# Nanobody variants against hydrogenase maturation factor HypA

Target, HypA from Campylobacterales: MHELAIVQDLFKLCETNAMKNNATNITRVEIQVGRLSGVEPHYLESAFDAFKQGTICNDAKLIINTQDIVVKCDECGFEGVLMENNFLCPTCGSNNLQVTAGEDLFLMRLEME

Starting nanobody, numbered sequentially like the target: DVQLVESGGGLVQAGGSLRLSCAASGFTFGDYYMYWGRQAPGKGREWVSFINRSGGSTAYASSVKGRFTISRDNAKNTLYLQMNNLKPEDTALYYCAKMTRHGGIETADSWGQGTQVTVSS

The two are predicted to dock like this:
């Protein structure tokens, strides 16, 4: 599913970075997952663990942190973090919001040897 | 050519404050997530904070949350890191980076040379 495709992209990034650093093993992978990315952290972790065997991440530990949703209000200009359970501007109550963050997945750190 | 130039580092006593700047050129600054990382002596690079394209959303490593504030001025093509209540363990080379999408994943791929922060006890 989407999590498997993300894991495959992550393994490619890990391999590229390991080669650039003359590393033979990735020991730790730290990522941030946006709440609106469409990626479920538990499913992502399960896919990573299931498919890391035989890759440069064979012995790697995956650390997943969550990125909050950020919006900009088209009515009043509010820009800030939005609580997950509504899409209403906390300043003016408008539903005319643009999502400006929380839709992406980030590779933050690799530990390698 | 992407260019990222950090400044504002120095020697400061524990409990003190510093403000780092990162001057960016060679790309449309406002189109990219930006990132502060650091590298302490004998340690690998670690992330400190990152900020979305508009500056409205930020994230922090747990070791700096509540003490550091990332911000950006897209009109001046400048990224900032306000560091308060500095501790000796914050001693590191601090560098900024442009984040770029590779497949479904954003990652730092263009780095500055860094500015040294040294916190004495």
């Amino acid at each position: 599913m989407h999590e498997l495709a993300i894991v495959q992209d992550l393994f490619k990034l890990c391999e590229t970075n390991a080669m650039k650093n003359n590393a033979t093993n990735i020991t730790r992978v730290e990522i941030q997952v946006g709440r609106l990315s469409g990626v479920e952290p538990h499913y992502l972790e399960s896919a990573f663990d299931a498919f890391k065997q035989g890759t440069i991440c064979n012995d790697a530990k995956l650390i997943i942190n969550t990125q909050d949703i950020v919006v900009k209000c088209d009515e009043c200009g509010f820009e800030g973090v939005l609580m997950e359970n509504n899409f209403l501007c906390p300043t003016c109550g408008s539903n005319n919001l643009q999502v400006t963050a929380g839709e992406d997945l980030f590779l933050m750190r690799l530990e390698m040897e | 050519d992407v260019q990222l130039v950090e400044s504002g580092g120095g020697l400061v006593q524990a409990g003190g404050s510093l403000r780092l700047s990162c001057a960016a050129s060679g790309f449309t600054f406002g189109d990219y997530y930006m990132y502060w990382g650091r590298q302490a002596p004998g340690k690998g690079r670690e992330w400190v904070s990152f900020i979305n394209r508009s500056g409205g959303s930020t994230a922090y490593a747990s070791s700096v949350k509540g003490r550091f504030t990332i911000s950006r001025d897209n009109a001046k093509n400048t990224l900032y890191l306000q560091m308060n209540n500095l501790k000796p363990e914050d001693t590191a080379l601090y560098y900024c980076a442009k984040m770029t999408r590779h497949g479904g994943i954003e990652t730092a791929d263009s780095w500055g040379q860094g500015t040294q922060v040294t916190v004495s006890s």

All structures and binding outcomes here were predicted by computation, and none was measured.

## The binder's loops

The first variant changed Y to F at position 35, S to T at 54 and S to D at 57. Binder Y35 had hydrogen-bonded to the backbone of target M108, S54 had bonded to target E79, and S57 had rested on target V70. The predicted effect on binding was detrimental. No reliable pose emerged, but losing the tyrosine hydroxyl or adding an acid near target E79 may have hurt.

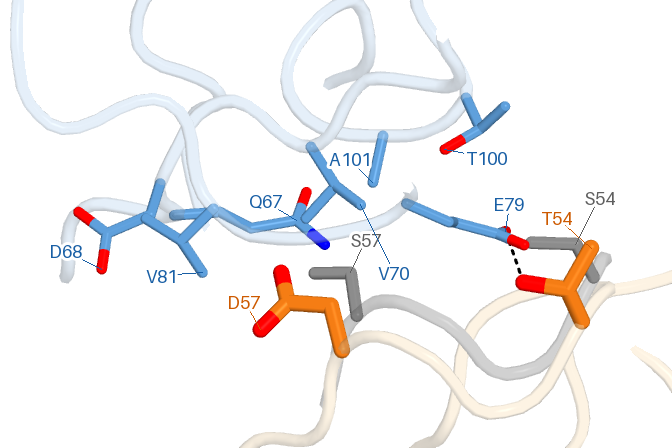
S to D at 57 and S to T at 54 near target V70 and E79, with old side chains gray, new ones orange and target residues blue. These views use one predicted model apiece and draw its polar contacts as dashes; the text follows the consensus of the predictions, so the two can differ.

Next came N to H at position 52, R to K at 53 and G to K at 104. The old residues had bonded, respectively, to the target's T100 backbone, D104 and D9. The computed consequence for complex formation was negligible, and the starting design stayed. Binder H52 kept its bond, K53 lost the salt bridge and K104 only grazed the target, suggesting that the latter two interactions were dispensable.

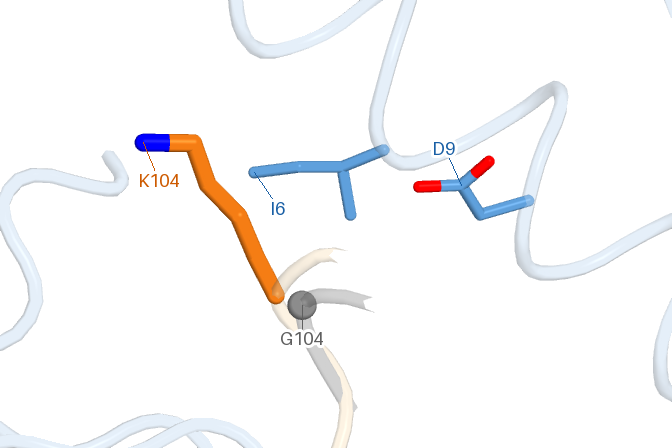
G to K at 104 beside target I6 and D9.

Y to F at position 33 was paired with I to H at 105. Binder Y33 had touched target D104 and F106, while I105 had nestled among target residues including L10, L13, L105 and L107. Predicted binding strength was far lower than for the running best. The complex had no dependable pose; a polar imidazole probably suited the leucine-rich patch poorly, though the missing hydroxyl could also have mattered.

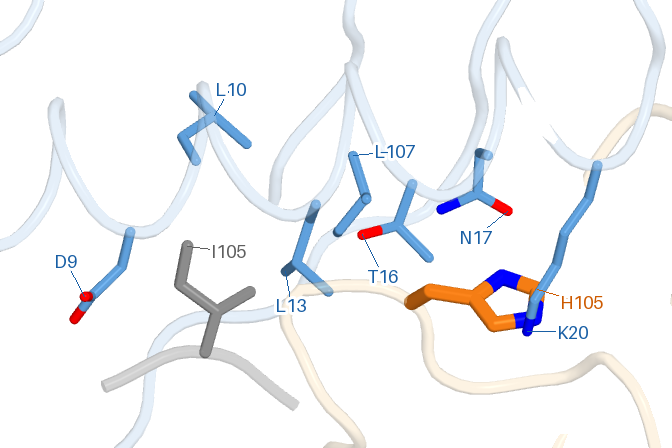
I to H at 105, laid onto the earlier design's pose, near target L10, L13 and L107.

## CDR3 along the target's strand, and CDR2

Another variant changed G to S at position 56 and E to L at 106. Binder G56 had brushed target V70 and E79. Binder E106 had made backbone hydrogen bonds with target L105 and L107, holding its charge near target D104. The substitutions strengthened predicted binding, giving a new running best.

Binder L106 kept the backbone bonds and lay against target D104 and F106, while S56 bonded to target T100. Binder T107 also engaged target L107, although R53 lost its salt bridge. Relief of repulsion between two acids was a plausible reason, with possible help from the serine.

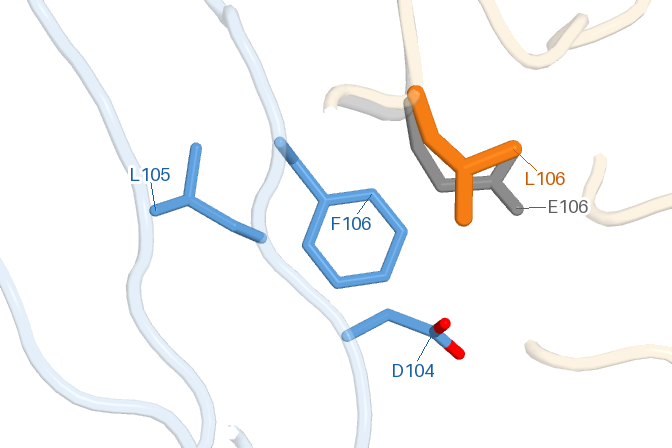
E to L at 106 beside target D104, L105 and F106.

On that design, S to L at position 56 was combined with G to Y at 103. The serine had bonded to target T100, and the glycine had scarcely reached target D9. The predicted effect on binding was neutral, and neither substitution was kept. Binder L56 met target E79, and Y103 covered target D9, K12 and L13. Hydrogen bonds lost at binder positions 56, 104 and 107 may have offset this packing.

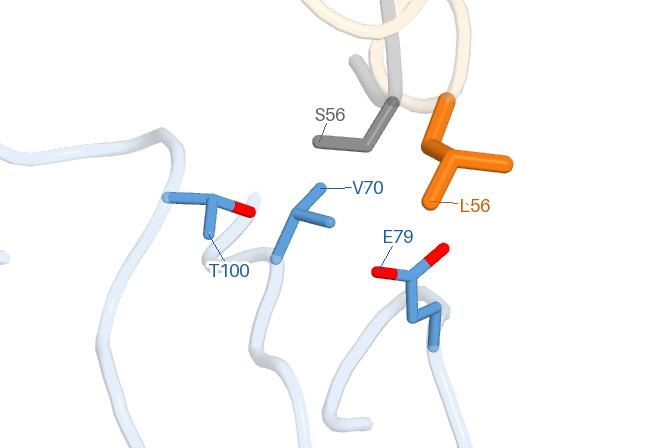
S to L at 56 near target V70, E79 and T100.

T to I at position 107 came with A to P at 108. Both old residues had touched target L107, the threonine bonding to its backbone and the alanine only grazing it. The computed consequence for complex formation was a large gain, and this became the running best. Binder I107 spanned target L13 and L107, while binder Y33 and S54 gained bonds to target Q67 and E79. Isoleucine probably extended the hydrophobic contact, and proline, hardly touching the target, may have stiffened the loop.

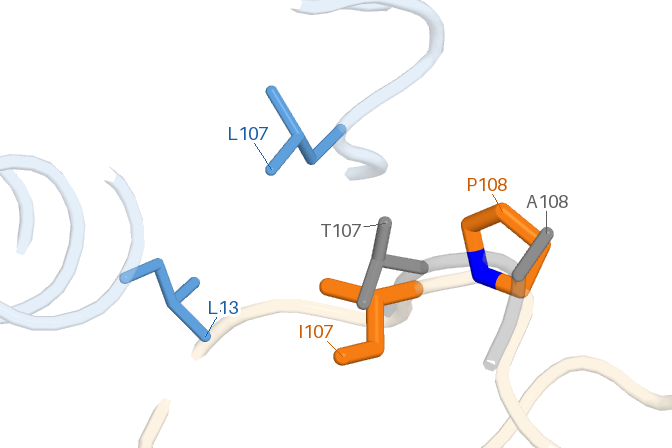
T to I at 107 and A to P at 108 beside target L13 and L107.

The next variant changed F to R at position 50 and I to V at 107. Binder F50 had rested on target Q32, F106 and M108, and I107 on target L13 and L107. Predicted binding strength was lower than for the running best. Both replacements kept those partners, and arginine added a bond to target Q32, so the contacts gave no clear explanation. Placing a charge against nonpolar residues may have been costly.

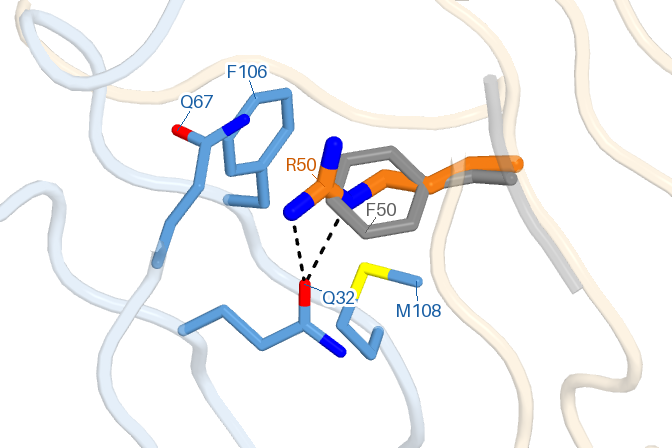
F to R at 50 among target Q32, F106 and M108.

## CDR1 and the CDR2 serines

Y to L at position 33, S to R at 54 and S to W at 57 followed. Binder Y33 had contacted target Q67 and F106, S54 had bonded to target E79, and S57 had skimmed target Q67, V70 and A101. The substitutions greatly weakened predicted binding. No trustworthy pose remained; loss of the aromatic ring and crowding at the serine sites were both possible causes.

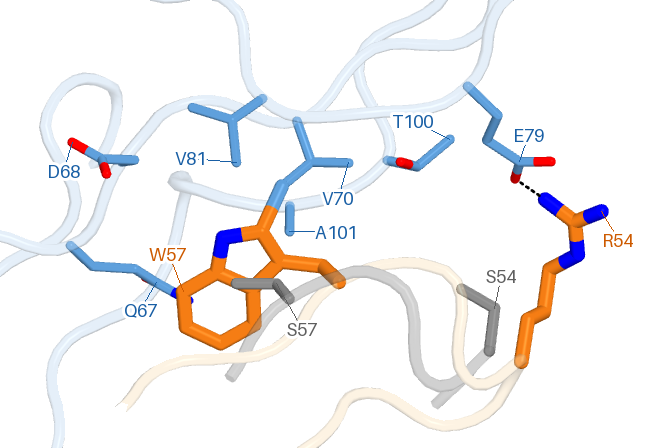
S to W at 57 and S to R at 54 near target Q67, V70 and E79.

Another variant changed Y to F at position 33, S to T at 54 and G to L at 103. The tyrosine and serine had bonded to target Q67 and E79, and the glycine had brushed target D9. The predicted effect on binding was strongly detrimental. With no settled pose, disruption of those hydrogen bonds was only a guess.

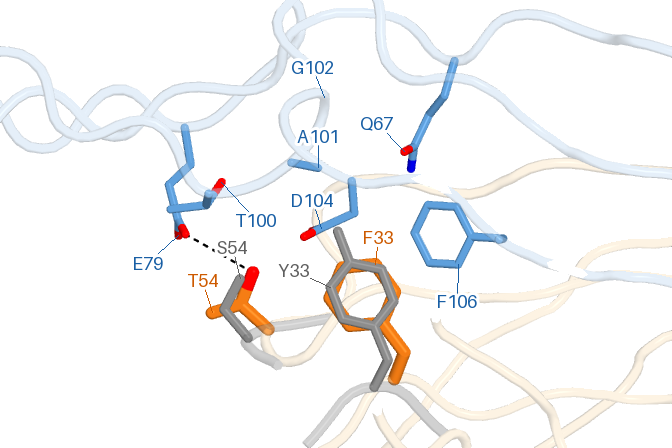
Y to F at 33 and S to T at 54 near target Q67, E79 and F106.

## Around target D104 and F106

S to G at position 56 and L to E at 106 restored two starting residues. Binder S56 had bonded to target E79 and T100, and L106 had lain against target D104 and F106. The computed consequence for complex formation was a large loss. Although no reliable pose emerged, the result fitted the earlier inference that an acid was unwelcome beside target D104. The serine's share again remained unresolved.

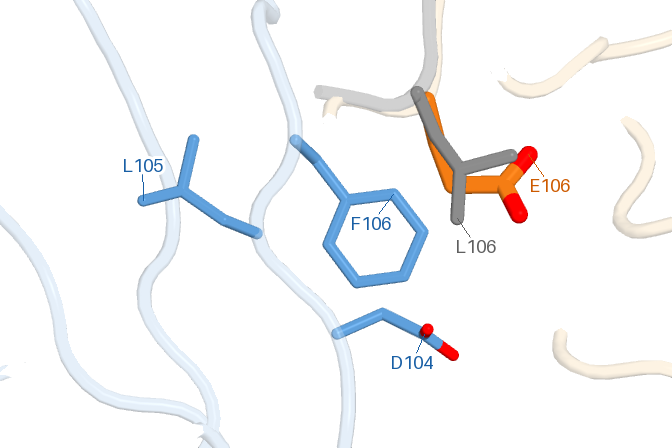
L to E at 106 beside target D104, L105 and F106.

M to K at position 99 was paired with L to V at 106. Both old side chains had pressed against target F106. Predicted binding strength was far lower than for the running best. The binder could not be placed reliably; a charged lysine and a shorter valine might each have covered that aromatic ring poorly.

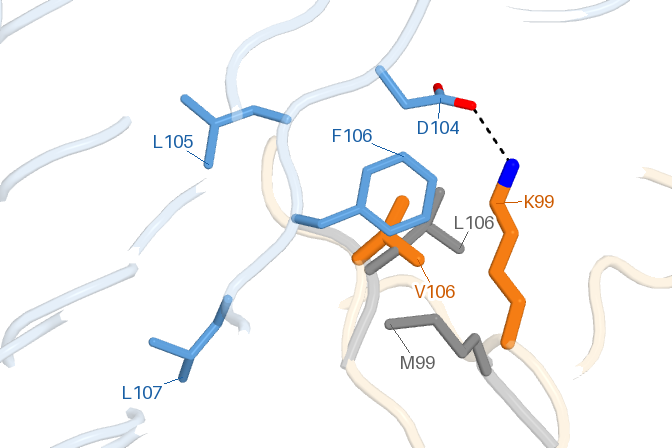
L to V at 106 and M to K at 99 near target D104 and F106.

Next came A to Q at position 59 and L to H at 106. The alanine had just reached target Q32, and the leucine had covered target D104 and F106. The pair greatly weakened predicted binding. Yet binder Q59 bonded to target Q32, and H106 to target D104 with its backbone bonds intact. Binder Y33 lost its bond to target Q67, and the new polar contacts perhaps failed to repay the cost of shedding water.

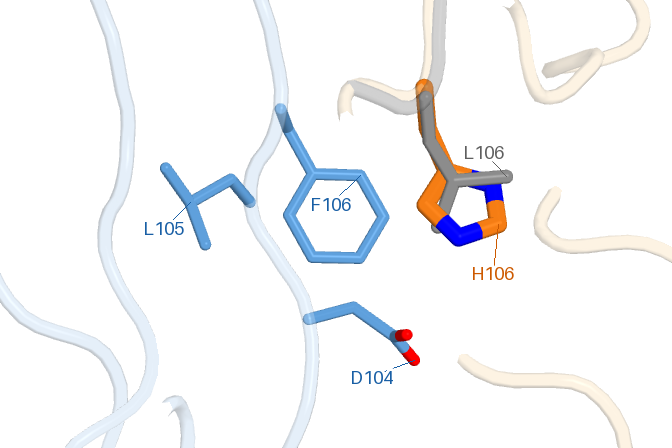
L to H at 106 beside target D104, L105 and F106.

Y to F at position 33 was then combined with H to F at 102. Binder Y33 had bonded to target Q67 and leaned on target F106, while H102 had grazed target L13. The predicted effect on binding was strongly detrimental. Binder F33 kept the ring contact but lost the bond, and F102 settled on target D9, K12 and L13. The missing hydroxyl seemed the likelier cause, though it was not tested alone.

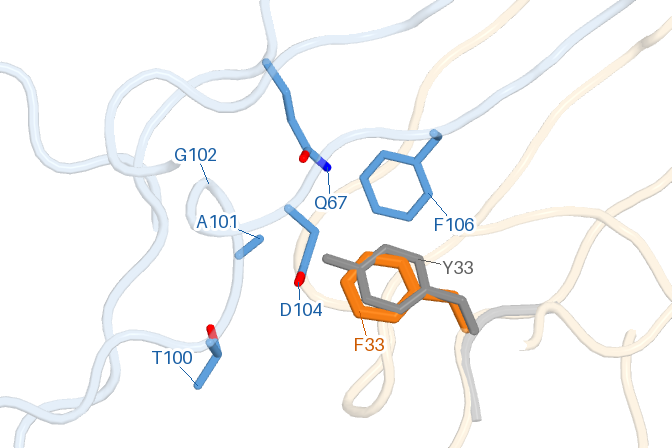
Y to F at 33 near target Q67, D104 and F106.

Another variant changed Y to F at position 35, F to E at 50 and L to P at 106. Both aromatics had contacted target M108, and the leucine had paired its backbone with target L105 and L107. The computed consequence for complex formation was a large loss. There was no dependable pose, and any of the three could have contributed: phenylalanine lacks the hydroxyl, glutamate brings charge to a nonpolar surface, and proline cannot donate a backbone hydrogen bond.

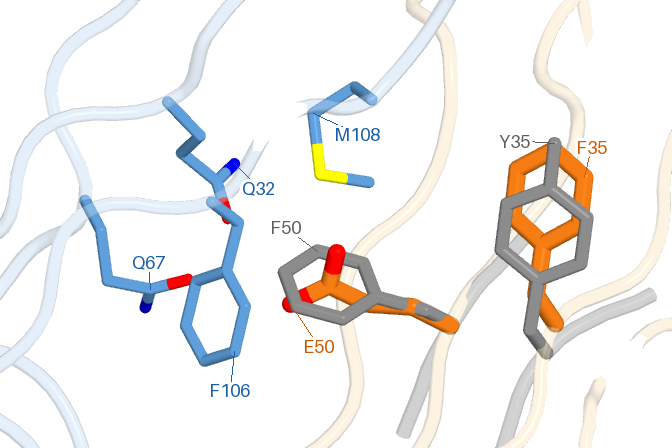
F to E at 50 and Y to F at 35 near target Q32, F106 and M108.

N to D at position 52 came with L to I at 106. Binder N52 had bonded to the backbone of target T100, and L106 had rested on target D104 and F106. Predicted binding strength was far lower than for the running best. Isoleucine kept leucine's contacts, but hydrogen bonds disappeared at binder positions 33, 52 and 54. This pointed tentatively to aspartate, which lacks asparagine's amide donor.

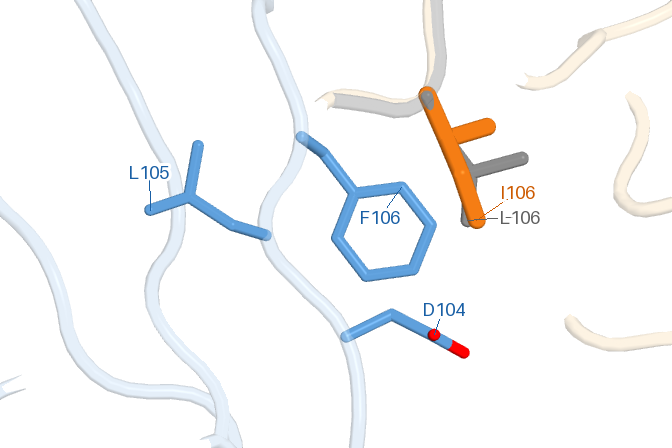
L to I at 106 beside target D104, L105 and F106.

## The target's helix and neighboring strands

A to V at position 59, I to L at 105 and P to F at 108 were tried together. Binder I105 had sat between the target's helix and strand, while A59 and P108 had brushed target Q32 and L107, respectively. The substitutions greatly weakened predicted binding. No reliable pose showed why; a changed fit at 105 or a looser loop was conceivable.

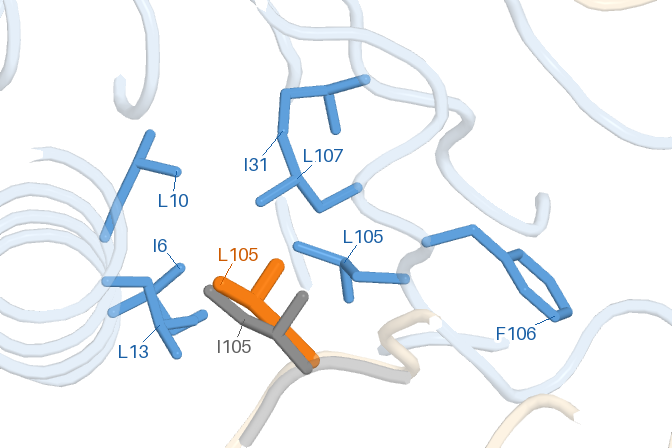
I to L at 105 among target I6, L10, L13 and L107.

The next variant changed F to H at position 50, M to Y at 99 and H to Y at 102. Binder F50 had touched target Q32, F106 and M108, M99 had met target F106, and H102 had skimmed target L13. The predicted effect on binding was favorable, making this the running best.

Binder H50 bonded to target Q32 while retaining the nonpolar contacts, Y99 lay on target F106, and Y102 covered target D9, K12 and L13. Binder W47 lost its bond to target E30. Rings with polar groups may have suited these mixed surfaces, but similar helix contacts had appeared earlier without a gain, and no single substitution could be credited.

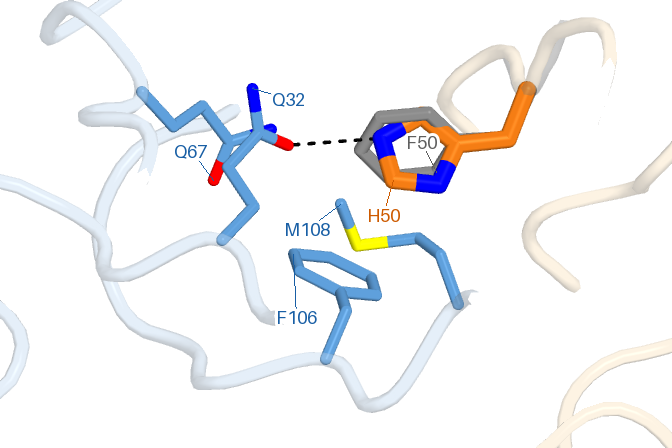
F to H at 50 among target Q32, F106 and M108.

S to K at position 56 was paired with I to Q at 105. The serine had bonded to target E79, and the isoleucine had contacted target I6, D9, L10, L13, L105 and L107. The computed consequence for complex formation was a loss. Binder K56 touched target E79 without a salt bridge, and Q105 retained only target L10, L13 and L105. A polar amide probably filled this hydrophobic site less well.

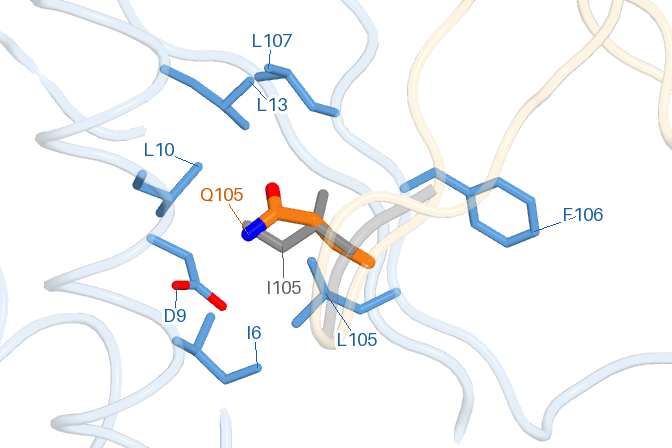
I to Q at 105 among target I6, L10, L13 and L105.

## The whole interface

The best design overall carried S56 and L106, then I107 and P108, then H50, Y99 and Y102. It was predicted to bind far better than the starting nanobody, with a well-defined interface.

Final nanobody: DVQLVESGGGLVQAGGSLRLSCAASGFTFGDYYMYWGRQAPGKGREWVSHINRSGSSTAYASSVKGRFTISRDNAKNTLYLQMNNLKPEDTALYYCAKYTRYGGILIPDSWGQGTQVTVSS

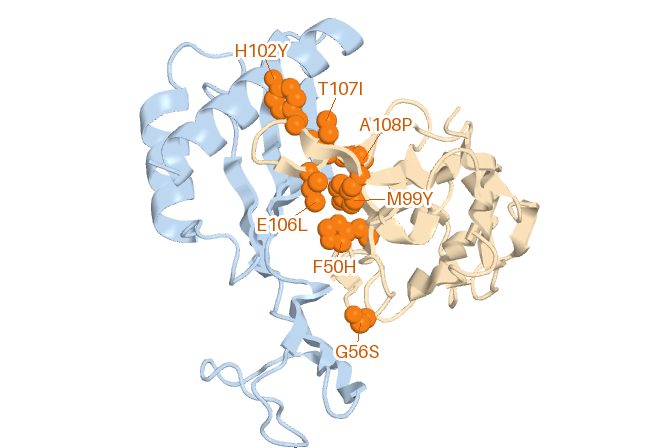
The final complex, with the target pale blue, the binder pale orange and side chains that differ from the start as orange spheres.

The predictions favored a CDR3 that paired its backbone with target L105 and L107 and offered hydrophobic side chains: isoleucine at 105 between helix and strand, leucine at 106 against target D104 and F106, and isoleucine at 107 followed by proline. They also favored aromatic rings at binder positions 33, 35, 50 and 99 around target F106 and M108, and tyrosine at 102 on the helix. Hydrogen bonds from binder Y33, Y35, H50, N52 and the small CDR2 serines completed the interface.

Because substitutions always came in groups, the cautions remained inferences. The predictions argued against removing the hydroxyls at binder positions 33 and 35, placing charge at 50, 52, 99 or 106, enlarging the serines at 54 and 57, and replacing binder I105 or L106, even with close chemical relatives.